# Mutating an antibody Fv against Hfq

The target is the RNA chaperone Hfq from a Rhodobiaceae bacterium: MLDNSLENISKLNESDFIDSLINEARLVTIFLVSGIKLEGIITSFDLSTITLRGSNNNIQLVYKHAISTILPV

The starting binder is an antibody Fv: VH: EVQLVESGGGLVQPGGSLRLSCAASGFTFSNYVMHWVRQAPGKGLEWVASILAKVGQTYYADSVKGRFTISADTSKNTAYLQMNSLRAEDTAVYYCARGGDYPEARNGLDYWGQGTLVTVSS VL: DIQMTQSPSSLSASVGDRVTITCRASQSEVKYVAWYQQKPGKAPKLLIYSTDKLQSGVPSRFSGSRSGTDFTLTISSLQPEDFATYYCQQAHRGIRTFGQGTKVEIK

Structure prediction before any mutation:
């Protein structure tokens, strides 16, 4: 029960953070663990992925396990 | 210093058109969501439209969809609001405002221009 | 479509009073609001962002909070310069909605 409670709190905080970026249409830089940087706005997400709209209307599905950092610009 | 200066307001007849400008300085314009917010005389604030120039994403209030178009020219650090098919209820002071730029996700409009008056009447 | 119902529409209070203004969101998806102060003839000024974060330069007598779908702006000790109209605002998927406003008058 304790591990489930901590996992649920962590997912709520992550969800709230990403939701606020979507709601504000905030530009972000996403750093991948590979060292690649992506830039755009997050348009949606689920438990495993986020959808990123970049420059030139590029749309990318980004797997959360590949993400090091999401940085609001 | 962040500055936002609106221009282009004036008197126009119903059915007419106007283009508002918001000249921005003191920040990296294309990285920020720019907003138009209007206020009819003696009334409250109404959000109208916004744009993030870096990715070209736009958003509109239902009351203006199909009639107003927000755009930006990053070479001039300027946002525009093209207003077509104007109605008497579009009469308002139009403010340009900027979304916040803090390290955490912020939802406030932290800088506002002085406003430009649009009057739609016969 | 999200509505922000602000109450009261106006109030009168004395210097030193605790003033409370409430916005009710029509949907539970609204988790964060901003609060603005507007004086006659001036553009609005951001007071509170992210429900309870104080904007730089804003006096600490202003605070914000949430209980369910109710969001509250509190002025702990009203000052003469706090005569103004106050607005709440939410954003959801890029769409912004303001409350109708609360006019605060000093007795």

The site centres on Hfq's helix from Asp16 to Glu24 and the following loop, Ala25 to Leu27. VL meets the helix through salt bridges and hydrogen bonds. VH covers the loop and part of the helix, and reaches Hfq Glu39, Ile41, Arg53, Gly54 and Val73.

Binder residues are labelled VH or VL and numbered sequentially along each chain. Each mutant is built on and compared with the reference, the best design so far. All structures and binding effects here are computed predictions, not measurements.

## Mutant 1

VH Gly108, in CDR-H3, only grazes Hfq Glu24. Does serine in its place favour binding or disfavour it?

Result: It strongly disfavours predicted binding, and no reliable complex emerges. The loop may need glycine's flexibility or lack room for a side chain.

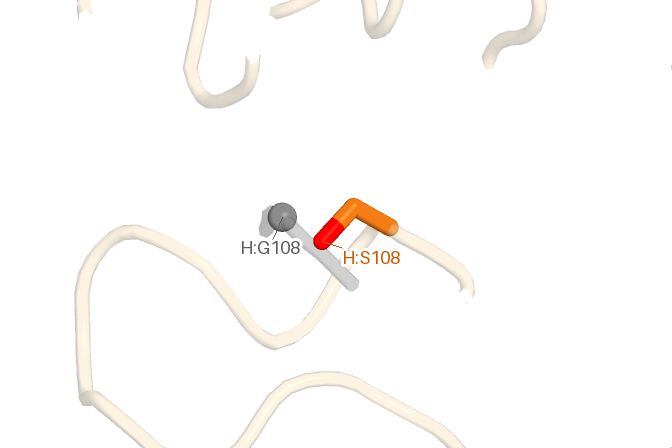
Serine in place of VH Gly108, with the old residue gray and the new orange; Hfq residues, blue in close-ups, are too distant to appear. Dashes in these pictures mark polar contacts in a single prediction; the description keeps to bonds found in a majority of the models.

## Mutant 2

VH Asn31, in CDR-H1, rests against Hfq Leu27 and Val73. Does aspartate in its place help or hurt?

Result: It hurts badly in the prediction, leaving no dependable binding mode. The shape hardly changes, so the likely cost is a negative charge against two hydrophobic side chains.

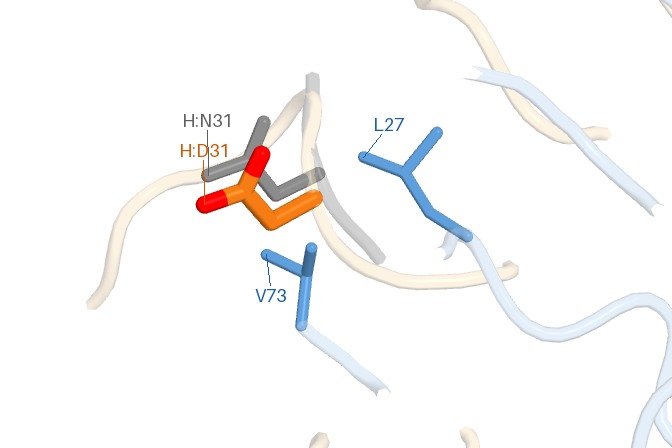
Aspartate in place of VH Asn31, overlaid on the reference pose beside Hfq Leu27 and Val73.

## Mutant 3

VL His92, in CDR-L3, brushes Hfq Asn23. Is binding preserved, improved or reduced with arginine in its place?

Result: Predicted binding is greatly reduced, and the Fv cannot be placed with confidence. A long, charged side chain may disturb the neighbouring VL Arg93 and Gly94, which both form backbone hydrogen bonds with Hfq Asn23.

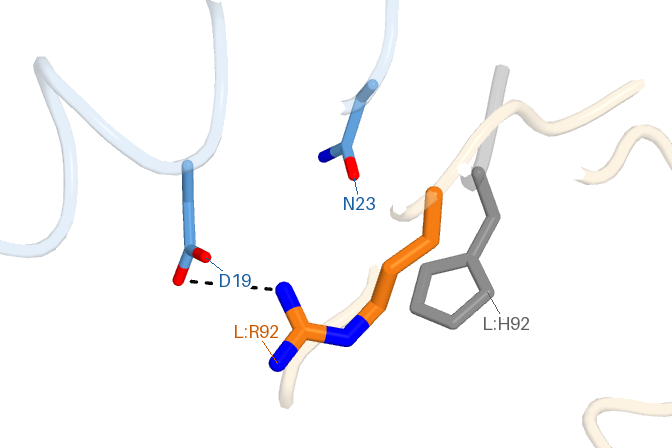
Arginine in place of VL His92, with Hfq Asp19 and Asn23.

## Mutant 4

This mutant has phenylalanine in place of VH Tyr32, a CDR-H1 residue with no lasting target contact. Which binds more strongly, mutant or reference?

Result: The mutant is predicted to be stronger and becomes the reference. VH Phe32 makes no lasting contact either, but VH Leu52 gains packing against Hfq Ile41. Removing the hydroxyl may let the loops settle differently, an indirect effect at most.

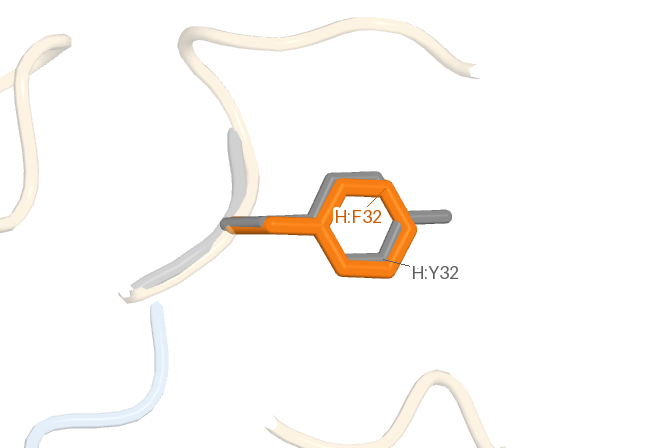
Phenylalanine in place of VH Tyr32, with no Hfq residue near enough to draw.

## Mutant 5

VH Tyr102, in CDR-H3, makes a backbone hydrogen bond with Hfq Arg26, while VL Ala91, in CDR-L3, skims Hfq Asn23 and Glu24. Would a mutant with phenylalanine in place of VH Tyr102 and aspartate in place of VL Ala91 bind less well than the reference?

Result: Yes, far less well by prediction, with no credible docking arrangement. This pair alone cannot show which mutation is responsible.

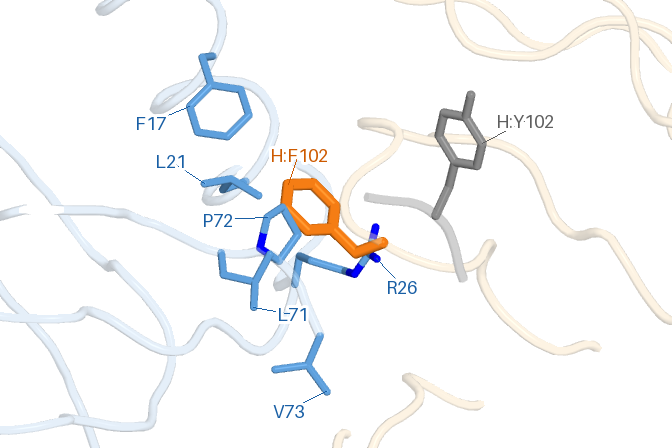
Phenylalanine in place of VH Tyr102, overlaid on the reference pose near Hfq Phe17, Arg26, Pro72 and Val73.

## Mutant 6

Now phenylalanine in place of VH Tyr102, the hydrogen-bonding partner of Hfq Arg26, is the only mutation. Does it favour binding or disfavour it?

Result: It strongly disfavours computed binding, and the complex is again uncertain. This mutation could therefore account for the previous loss. A backbone hydrogen bond need not depend on the hydroxyl, so that contact offers no clear explanation.

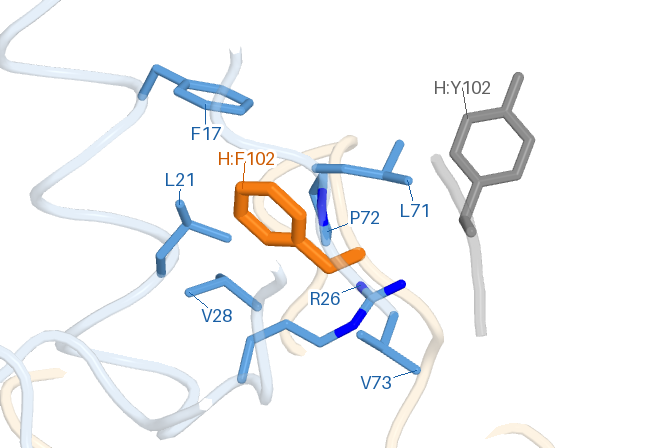
Phenylalanine in place of VH Tyr102, superimposed on the reference pose near Hfq Phe17, Leu21, Arg26 and Val28.

## Mutant 7

VL Arg96, in CDR-L3, forms a salt bridge with Hfq Glu24. Does histidine in its place help or hurt?

Result: It is predicted to hurt severely, and no trustworthy pose remains. Histidine is shorter and mostly uncharged, so it probably cannot sustain the salt bridge.

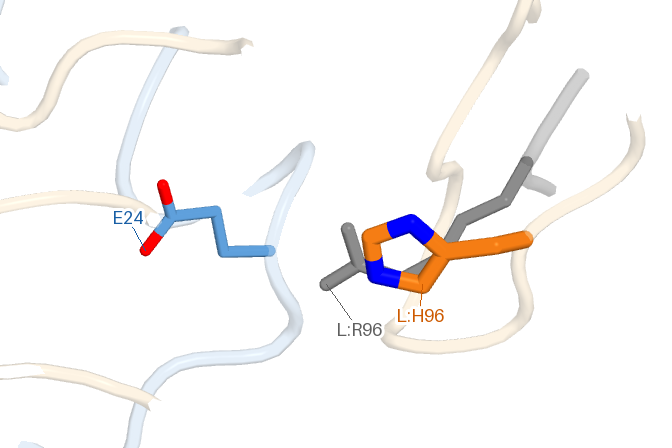
Histidine in place of VL Arg96, with Hfq Glu24.

## Mutant 8

VH Gln57, in CDR-H2, lies against Hfq Ile41 and hydrogen-bonds to Hfq Arg53. Is binding preserved, improved or reduced with asparagine in its place, plus phenylalanine in place of VH Tyr102 beside Hfq Arg26?

Result: Modelled binding is sharply reduced, with no well-defined complex. Asparagine may fall short of Hfq Arg53, but VH Phe102 is already damaging alone, so asparagine's own effect is unknown.

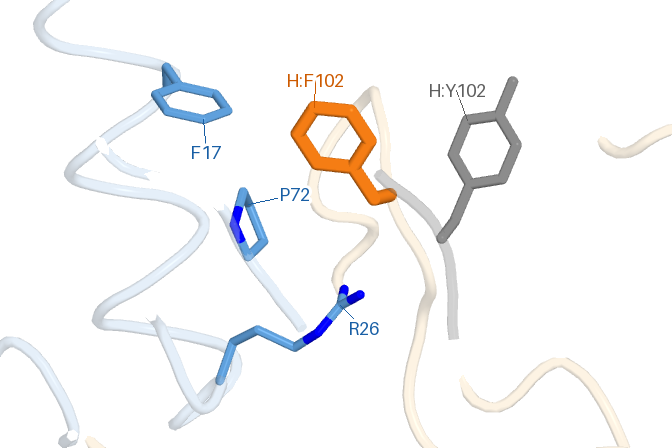
Phenylalanine in place of VH Tyr102, with Hfq Phe17, Arg26 and Pro72.

## Mutant 9

This mutant has glutamine in place of VH Gly100, a CDR-H3 residue grazing Hfq Arg26, and lysine in place of VL Ala91, which skims Hfq Asn23 and Glu24. Which binds more strongly, mutant or reference?

Result: The reference does, by a wide predicted margin. The mutant has no convincing placement. Either long side chain could crowd the interface, but their effects cannot be separated.

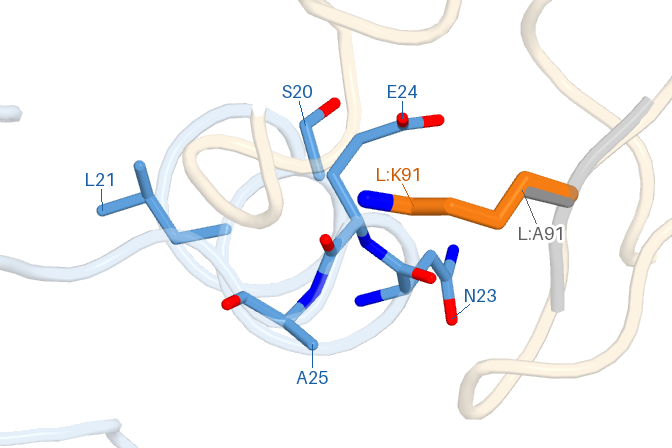
Lysine in place of VL Ala91, overlaid on the reference pose near Hfq Ser20, Asn23 and Glu24.

## Mutant 10

In CDR-H3, VH Gly99 has no persistent target contact, while VH Tyr102 has its backbone hydrogen bond with Hfq Arg26. Would a mutant with proline in place of VH Gly99 and phenylalanine in place of VH Tyr102 bind less well than the reference?

Result: No, it is predicted to bind better, and both mutations are carried forward. Each new residue only brushes Hfq Arg26, so direct contacts do not explain the gain. Proline restricts the backbone and may shape the loop to suit the previously harmful phenylalanine, although proline alone is untested.

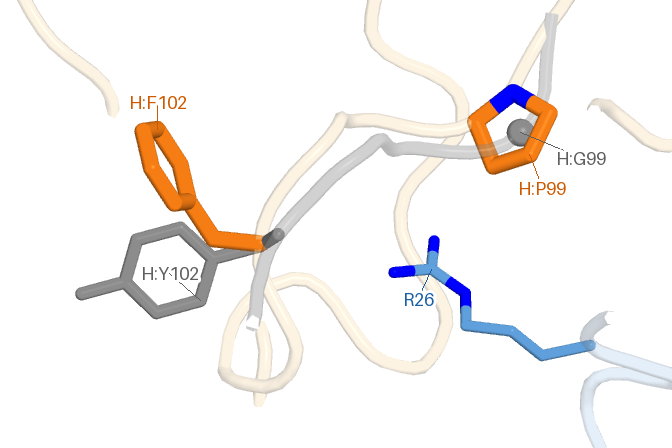
Proline in place of VH Gly99 and phenylalanine in place of VH Tyr102, with Hfq Arg26.

## Mutant 11

VH Val55, in CDR-H2, sits against Hfq Ile41 and Gly54, and VL Arg93 makes a backbone hydrogen bond with Hfq Asn23. Does proline in place of VH Val55, with glutamate in place of VL Arg93, favour binding or disfavour it?

Result: The pair heavily disfavours predicted binding and yields no reliable structure for the complex. Proline may distort CDR-H2, or Hfq's acidic helix may repel glutamate; neither effect is isolated.

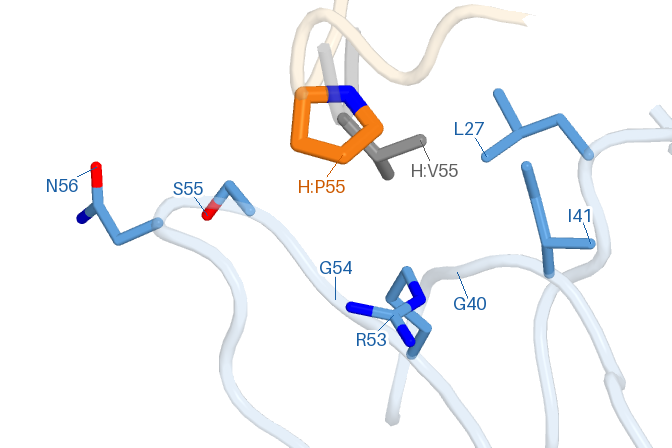
Proline in place of VH Val55, overlaid on the reference pose near Hfq Ile41, Arg53 and Gly54.

## Mutant 12

Does alanine in place of VH Val55, against Hfq Ile41 and Gly54, help or hurt?

Result: It hurts predicted binding. Alanine keeps the contact with Hfq Ile41 but loses Hfq Gly54, suggesting that valine's branches fill this patch better. Elsewhere, VH Arg106 moves near the similarly charged Hfq Arg26, with uncertain effect.

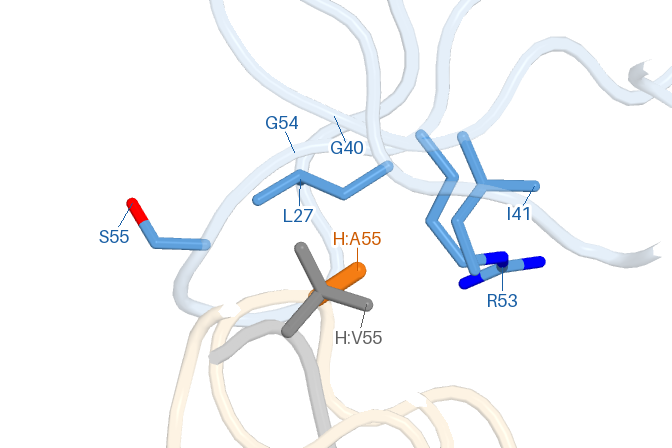
Alanine in place of VH Val55, near Hfq Leu27, Ile41 and Gly54.

## Mutant 13

VL Gly94 shares a backbone-to-backbone hydrogen bond with Hfq Asn23. Is binding preserved, improved or reduced with methionine in its place?

Result: Computed binding is reduced. The bond survives, and methionine adds packing against Hfq Asn23, Glu24 and Ala25, so the contacts do not explain the loss. Accommodating a side chain may strain this turn.

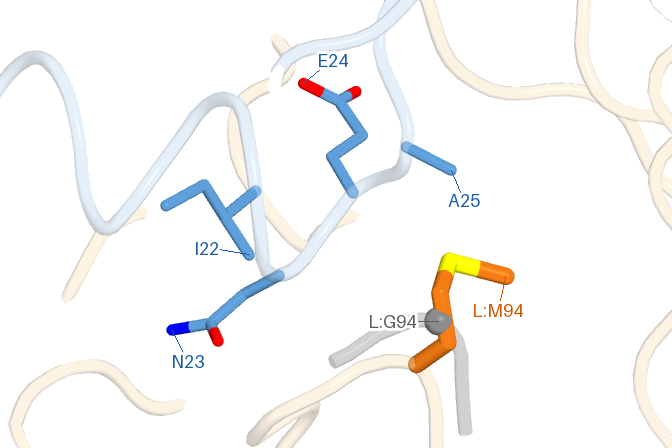
Methionine in place of VL Gly94, with Hfq Ile22 through Ala25.

## Mutant 14

In the current reference, VH Gly100 makes a backbone hydrogen bond with Hfq Arg26. With aspartate in its place, which binds more strongly, mutant or reference?

Result: Neither; they look equivalent in the prediction, and the reference stays. Aspartate holds no steady contact with Hfq, suggesting that the bond is dispensable or its loss is offset.

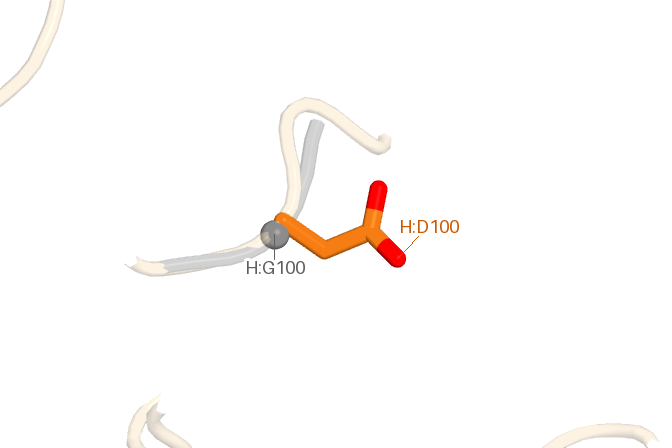
Aspartate in place of VH Gly100, with no Hfq residue close enough to show.

## Mutant 15

VH Leu52, in CDR-H2, nestles against Hfq Leu27 and Ile41, and VL Tyr32, in CDR-L1, hydrogen-bonds to Hfq Asp16. Would a mutant with phenylalanine in place of VH Leu52 and asparagine in place of VL Tyr32 bind less well than the reference?

Result: Yes, expected binding is far weaker, with no dependable pose. The ring may overfill the hydrophobic patch, asparagine may not reach Hfq Asp16, or both.

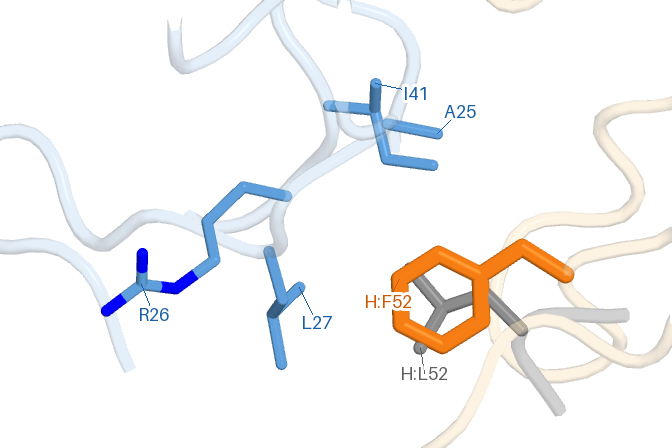
Phenylalanine in place of VH Leu52, with Hfq Ala25, Arg26, Leu27 and Ile41.

## Mutant 16

VH Tyr59, in CDR-H2, leans on Hfq Ala25. Does threonine in its place favour binding or disfavour it?

Result: It disfavours modelled binding. Threonine makes no lasting target contact, probably because it cannot span the gap that the aromatic ring crosses.

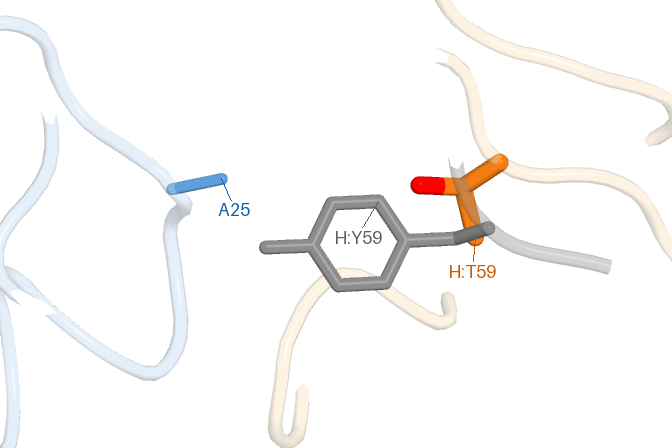
Threonine in place of VH Tyr59, with Hfq Ala25.

## Mutant 17

VL Ala91 now has only faint contact with Hfq Asn23. Does aspartate in its place help or hurt?

Result: It helps predicted binding and is kept. Aspartate packs against Hfq Asn23, VH Phe102 gains contact with Hfq Val73, and VH Arg106 forms a backbone hydrogen bond with Hfq Arg26 despite their nearby like charges. The modestly larger side chain may fill a gap and help CDR-H3 settle. Its earlier failure came alongside VH Phe102 without VH Pro99.

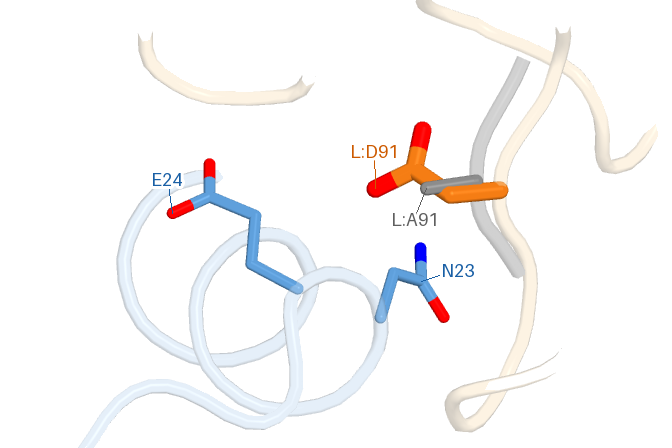
Aspartate in place of VL Ala91, with Hfq Asn23 and Glu24.

## What Hfq wants from a binder

The best design is mutant 17, predicted to bind far better than the start: VH: EVQLVESGGGLVQPGGSLRLSCAASGFTFSNFVMHWVRQAPGKGLEWVASILAKVGQTYYADSVKGRFTISADTSKNTAYLQMNSLRAEDTAVYYCARPGDFPEARNGLDYWGQGTLVTVSS VL: DIQMTQSPSSLSASVGDRVTITCRASQSEVKYVAWYQQKPGKAPKLLIYSTDKLQSGVPSRFSGSRSGTDFTLTISSLQPEDFATYYCQQDHRGIRTFGQGTKVEIK

It carries VH Phe32, Pro99 and Phe102, together with VL Asp91, and its modelled interface is well defined.

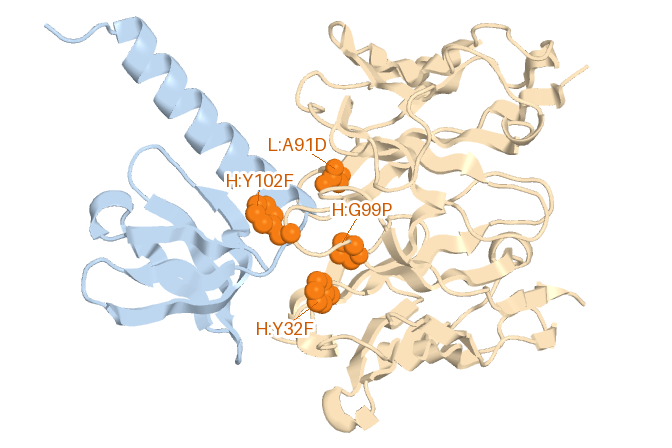
The final complex, with Hfq pale blue, the Fv pale orange and the mutated side chains as orange spheres.

On the VH side, the predictions favour close packing by uncharged side chains. VH Asn31, Phe32 and Leu52 together cover Hfq Leu27 and Val73, VH Val55 and Gln57 cover Hfq Ile41, and VH Val33 and Tyr59 meet Hfq Ala25. VH Phe102, favoured only alongside VH Pro99, lies against Hfq Phe17, Arg26, Pro72 and Val73. Polar links border this surface, joining VH Lys54 to Hfq Glu39 and VH Gln57 to Hfq Arg53.

Along the acidic helix, the favoured model supplies positive partners: VL Lys31 for Hfq Asp16, VL Arg93 for Hfq Asp19, and VH Arg106 for Hfq Glu24, which initially pairs with VL Arg96. Hfq Asn23 is held by VL Asp91 and by backbone hydrogen bonds with VL Arg93 and Gly94.

The predictions argue against a negative charge at VH Asn31, smaller side chains at VH Val55 or Tyr59, arginine in place of VL His92, and histidine in place of VL Arg96. They favour keeping VH Gly108 and VL Gly94, and retesting a rejected mutation once the neighbouring loops have changed.